The binder covers a patch of the bacterial divalent-cation tolerance protein CutA where strands present a tryptophan and a tyrosine beside a pair of glutamates, with loops and a short stretch of helix at the margins. All structures and binding outcomes here come from computation rather than measurement.

Target sequence: MSTPLPGTSTEGLLAVITTVATRDDALRLAHALVGQRLVACAQLSAIESVYVWAGAVQQEPEYRLLFKTTTARYPALVAALQALHPYELPAIVAVPLEASAAFADWVRAGTQS

Starting design, a 76-residue minibinder: SLIDEGIAIVRAFLEYGRKYGFSNRVAMQVEIALEERGLSDARLERLFRAYARARETEEKIRIVRQMIEHLERMRQ

Backbone model:
């Protein structure tokens, strides 16, 4: 077990998740946020969502976006999501991401502005 | 004004739904947006419930148009 050298980045990583209604909206967000270097990559998944609204349990398709980014970029990512997201109350949730060293370095390099 | 913003939101929802299909999640977001602007009343609540129960696209279109008409009356 080794101690990081002085000046070596150990910036924490985050997986950030949000959901949109259509594939076109998912692609728009993914391209914008990757292009702005707020995230290193984005994955899109077709999902089924279950929730209560208008007095009943709803079930319908949505698209989930998973972004890989850093803790340093997260405030800017949230601001960009709030500005670009089509929902008034979007889900914006983050979890700590443990990654292999080479992949973590790639994420950090890809989110430098 | 807030009422003009509310009308624009529901009109955009109608356009979006006609282009990409209607989604109850998107309708929920529209209701939240109207509530945030103080544009909530018993008529709109009933219209959102009717929208949620509607099975056919044409019925959803009629209900969303009724939301717009109601908001336009509130403006006057």

Binder helices 2 and 3 enclose target W53 with N24, A27, M28, E31, F48, Y51 and A52. Near the start of helix 2, binder S23 hydrogen-bonds to target E60 and binder R25 pairs with target E62. Farther along, binder Q29, I32 and A33 lie against the target loop Y87–L89, while Y16 on binder helix 1 hydrogen-bonds to target T22 and D25. This is our initial working design.

The first trial combines M28→E, E36→A and Y51→S, and this binder is predicted to bind much less avidly than the working design. Binder M28 and Y51 both rest against target W53, whereas binder E36 only grazes target E88. The variant cannot be placed reliably, but putting a carboxylate and a small hydroxyl where nonpolar surface covered the indole is a plausible cost.

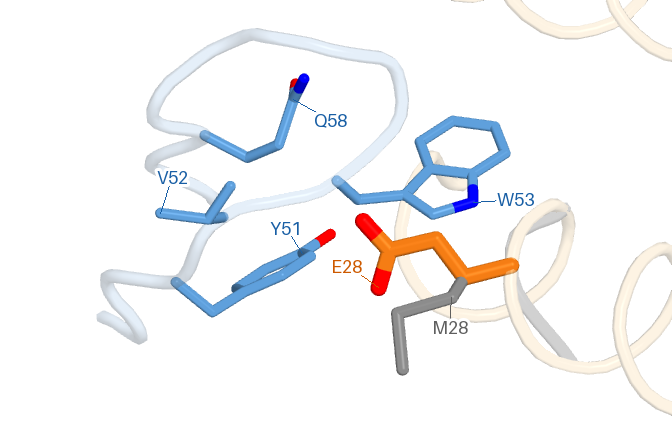
M28→E near target Y51 and W53, overlaid on the earlier pose, with the old side chain gray, the new one orange and target residues blue. These views use one predicted model apiece and draw its polar contacts as dashes; only those that persist from model to model count as bonds in the text.

Next come Y20→R and N24→H, and the computed outcome is a steep decline. Binder Y20 skims target T22 and D24. Binder N24 is more involved, touching target W53 and hydrogen-bonding to target Q58 and, through backbone, E60. A histidine ring may fit poorly there, though without a dependable pose neither swap can be singled out.

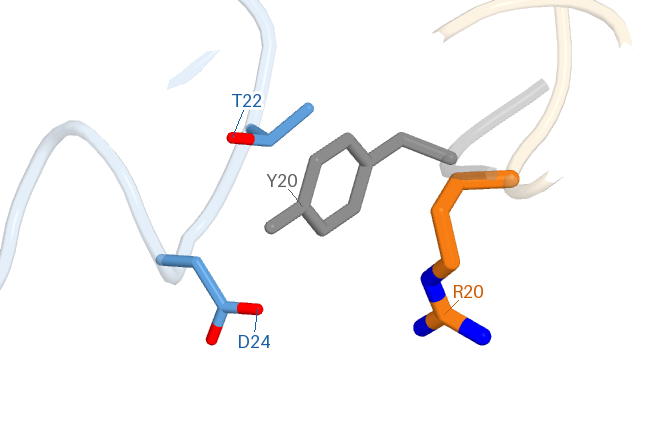
Y20→R beside target T22 and D24, overlaid on the earlier pose.

Set R25→L with A27→M against the working design, and the predicted advantage goes to the working design. Binder R25 lies along target Y51 and Y87 and forms a salt bridge with target E62, which leucine cannot do. Methionine adds bulk where binder A27 meets target W53. Either could matter, and the variant's placement is uncertain.

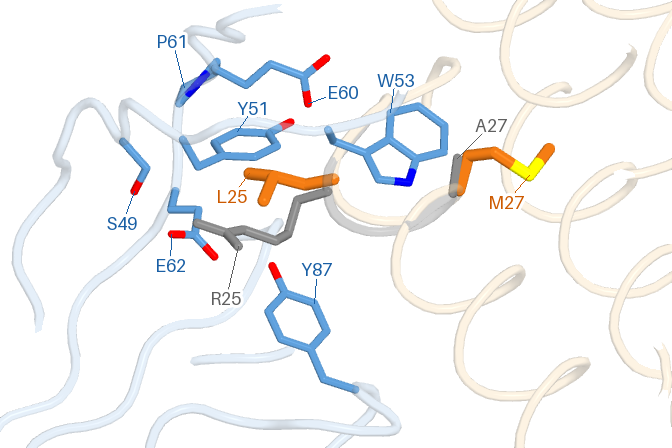
R25→L and A27→M with target Y51, W53, E62 and Y87.

With N24→P and R25→K, the binder is expected to bind more avidly than the working design. Proline gives up the asparagine's hydrogen bonds and nestles against target W53, Q58 and E60. Lysine preserves the salt bridge to target E62 and the backbone hydrogen bonds to target Y51 and E60. Elsewhere, binder R53 gains a hydrogen bond to the backbone of target A54, while binder Y16 loses its bond to target T22 and binder M28 leaves target Y51. Proline often suits a helix's first turn and may steady this one, though its effect is not isolated. Both swaps are carried forward.

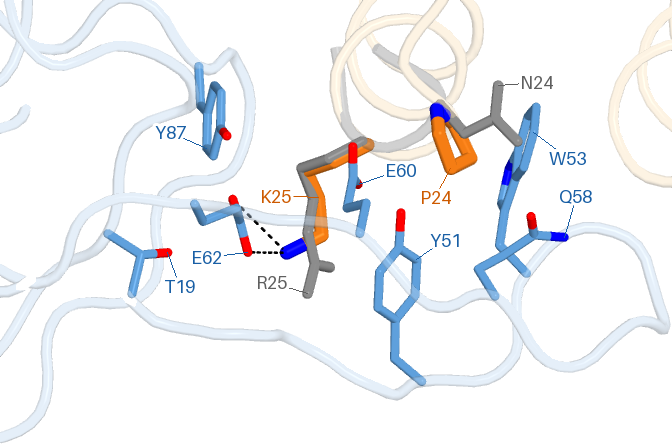
N24→P and R25→K among target Y51, W53, Q58, E60 and E62.

The following trial makes P24→I and A33→L, and modelled binding falls sharply. Binder P24 fits against the target strands and binder A33 against target E88. Both replacements are larger, so crowding is possible, but no trustworthy complex emerges to show it.

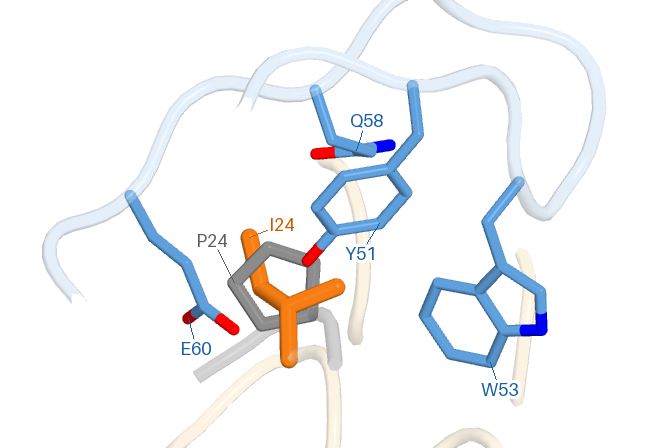
P24→I beside target Y51, W53, Q58 and E60.

Y16→H with S23→F, compared with the working design, comes out far behind in the prediction. Binder Y16 now only brushes target A21 and T22, while binder S23 hydrogen-bonds to target E60. The new contacts are unresolved, but phenylalanine has no hydroxyl to offer that carboxylate and probably needs more room.

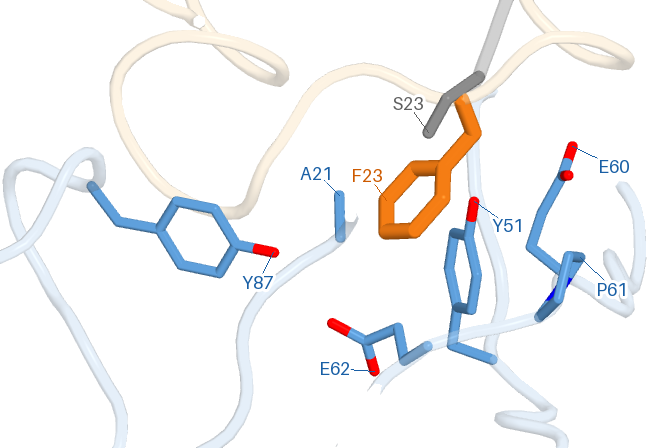
S23→F with target A21, Y51, E60 and E62.

A binder carrying S23→M and M28→R is expected to hold the target much more weakly than the working design. It lacks the serine hydroxyl that serves target E60 and brings a charge where methionine rested on target W53. Both are plausible liabilities, although the variant has no well-defined pose to inspect.

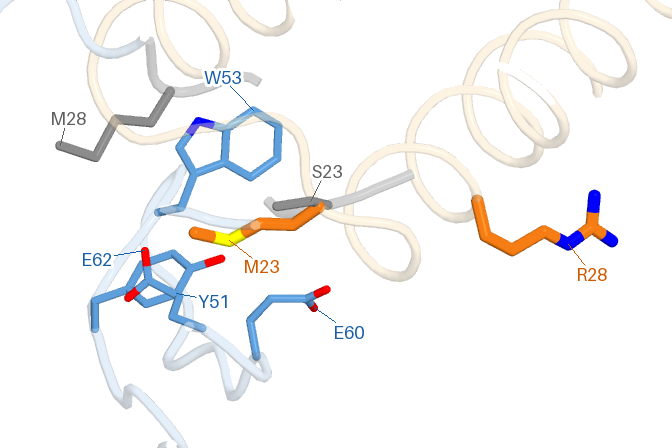
S23→M and M28→R near target Y51, W53, E60 and E62.

The swaps L2→K, A27→G and E35→I come together, and the predicted result is a decline. Binder positions 2 and 35 make no lasting target contact before or after. Glycine removes the methyl that met target W53, leaving a glancing touch, and binder R53 loses its bond to target A54. Those losses may contribute, but so may effects on the binder's own fold.

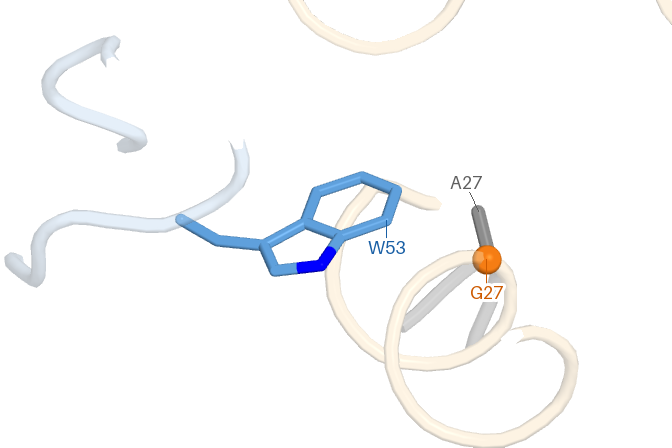
A27→G next to target W53.

Between the working design and a variant with M28→R, E31→D and I32→F, the prediction strongly favors the working design. Binder M28 covers target W53, binder E31 hydrogen-bonds to it, and binder I32 lies on target E88 and L89. Aspartate may be too short to reach the indole, and the other replacements may disturb packing, but the modelled arrangement is too doubtful to tell.

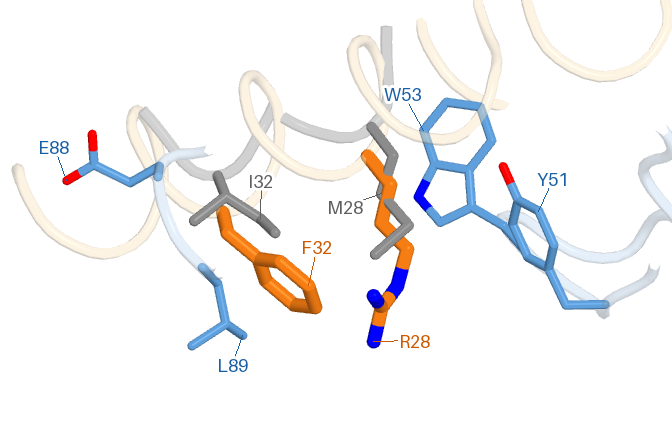
M28→R and I32→F with target Y51, W53, E88 and L89.

With A8→R and Y16→F, the binder is predicted to bind less avidly than the working design. Binder position 8 stays off the interface, and F16 settles against target T22, which the tyrosine only brushed. Binder R53 loses its bond to target A54, and binder E36 parts from target E88. These mixed changes do not clearly explain the decline.

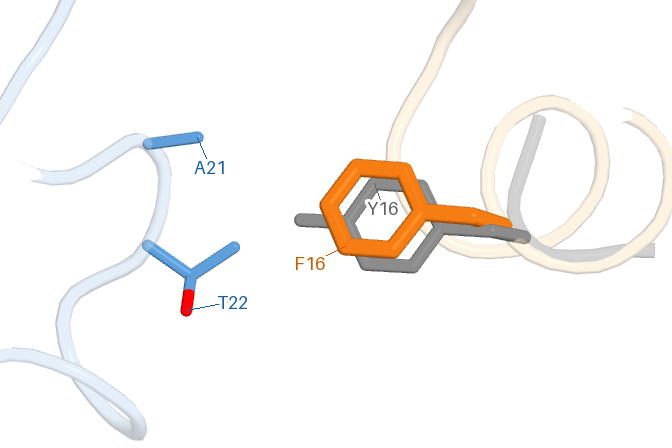
Y16→F beside target A21 and T22.

Another trial introduces R37→H and F48→M, and computed binding declines. Binder R37 is in marginal contact with target E88, while binder F48 forms part of the wall around target W53. Histidine is shorter and mostly neutral, and methionine is more flexible than a ring, but with no secure placement the cause stays open.

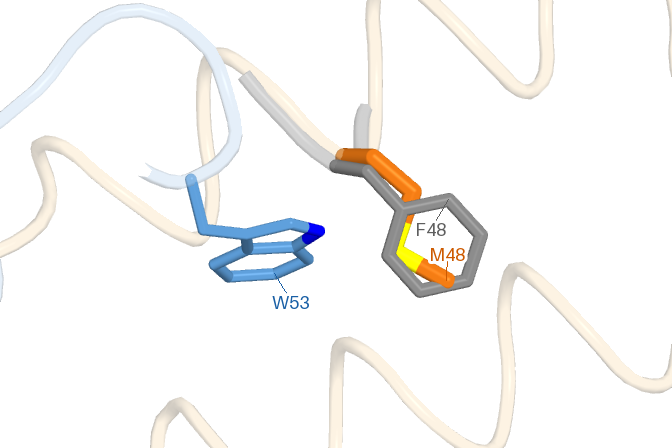
F48→M next to target W53.

Weigh A27→G, E36→R and S40→Y against the working design, and the variant has a large predicted advantage. Binder E36 holds a negative charge close to target E88; arginine replaces that with a salt bridge and a hydrogen bond to the same residue's backbone. Binder R37 now pairs with target E88 too, binder Y16 regains its bond to target T22, and binder M28 returns to target Y51, although binder R53 releases target A54. Since binder G27 scarcely reaches target W53 and binder Y40 has no steady partner, the charge reversal is the likeliest explanation, though it is not tested alone. All three swaps enter the working design.

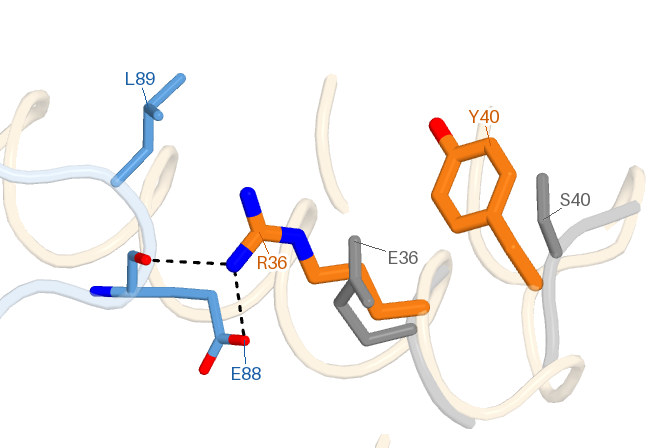
E36→R and S40→Y, shown with target E88 and L89.

The binder with Y16→Q, E31→V and R37→E is expected to bind far less avidly than this new working design. Glutamine loses the tyrosine's hydrogen bonds to target T22 and D25, and neighboring binder Y20 comes away from target T22 and D24. Valine still touches target W53 but cannot hydrogen-bond to it, and glutamate forfeits a salt bridge to target E88. A new contact between binder R49 and target A54 apparently cannot offset losses spread across the interface.

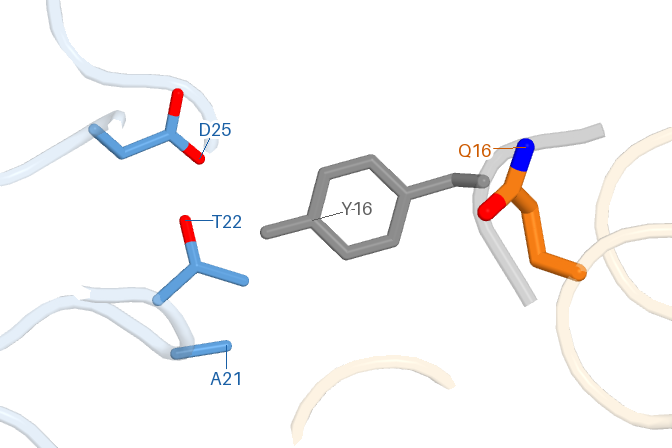
Y16→Q near target A21, T22 and D25.

Next, P24→I is paired with R37→I, and the outcome is a large drop in predicted binding. Binder I24 does find contacts with target Y51, W53 and Q58, plus a backbone hydrogen bond to target E60. However, binder S23 loses its bond to target E60, and binder I37 cannot pair with target E88. The new contacts seem a poor exchange for those polar links and proline's rigidity.

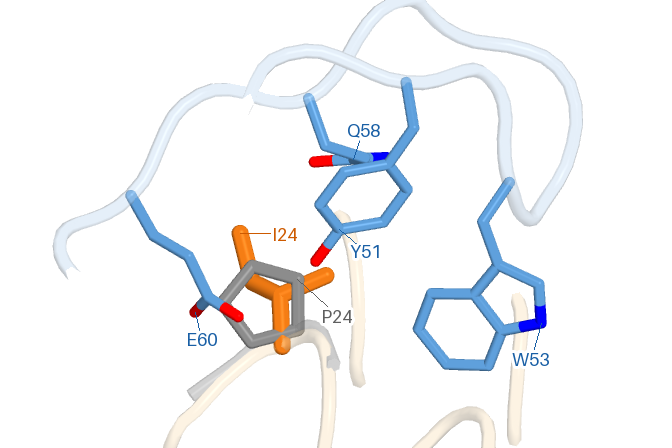
P24→I among target Y51, W53, Q58 and E60.

For S23→N, P24→I and F48→I versus the working design, the computed advantage lies heavily with the working design. Binder I24 again lies against the strands, and binder I48 still meets target W53, but binder N23 only skims target A21 and E60. The serine's hydrogen bond to target E60 is missing once more, which suggests that the geometry leading into helix 2 matters.

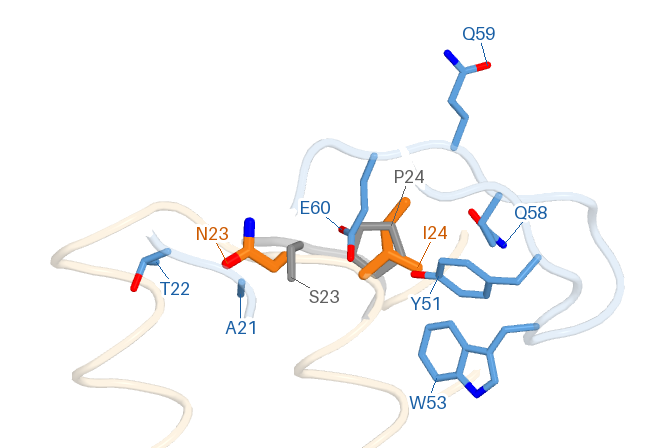
S23→N and P24→I with target A21, Y51, W53, Q58 and E60.

With K25→R and F48→M, the binder is predicted to bind about as avidly as the working design. Arginine reproduces lysine's contacts, including the salt bridge to target E62, methionine takes over against target W53, and binder R49 picks up target A54. Unless the effects cancel, both positions accept these similar side chains. That hints that proline drove the gain from N24→P with R25→K, and histidine the loss from R37→H with F48→M, though the backgrounds differ. Neither swap is kept.

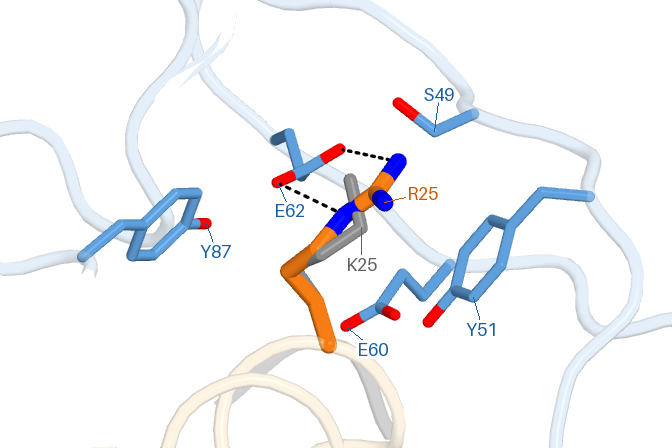
K25→R beside target Y51, E60, E62 and Y87.

The best design overall carries N24→P, R25→K, A27→G, E36→R and S40→Y. It is predicted to bind far better than the start, with a confidently modelled interface.

Final sequence: SLIDEGIAIVRAFLEYGRKYGFSPKVGMQVEIALERRGLYDARLERLFRAYARARETEEKIRIVRQMIEHLERMRQ

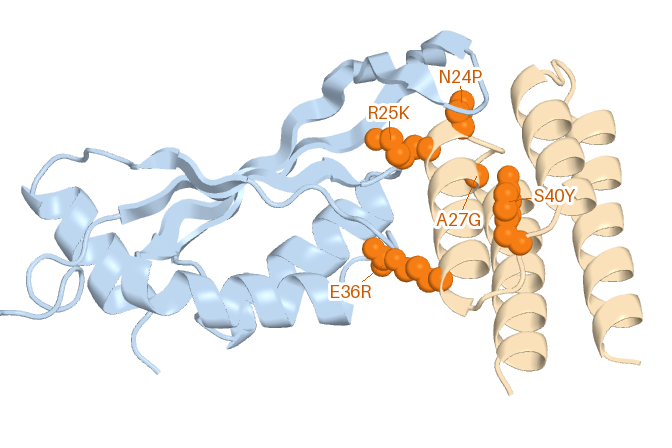
The final complex, with the target pale blue, the binder pale orange and side chains that differ from the start as orange spheres.

The predictions favor a binder that encloses target W53 and complements the surrounding glutamates. Around the indole, that means nonpolar or aromatic side chains at binder M28, F48, Y51 and A52, with methionine apparently acceptable at 48, and a hydrogen-bond acceptor at binder E31. At the entry to helix 2, they favor a small hydroxyl at binder 23 for target E60, proline at binder 24, and lysine or arginine at binder 25 for target E62. Binder Q29, I32 and A33 cover the target Y87–L89 loop, with arginines at binder 36 and 37 facing target E88, while binder Y16 and Y20 offer rings and hydroxyls to target T22, D24 and D25.

Because the swaps come in groups, the cautions are inferences. The predictions argue against bulk at binder 23, isoleucine at 24, an uncharged side chain at 25, a charge at 28, and replacing the binder's Y16 or R37. They also disfavor acidic binder residues opposite target E88.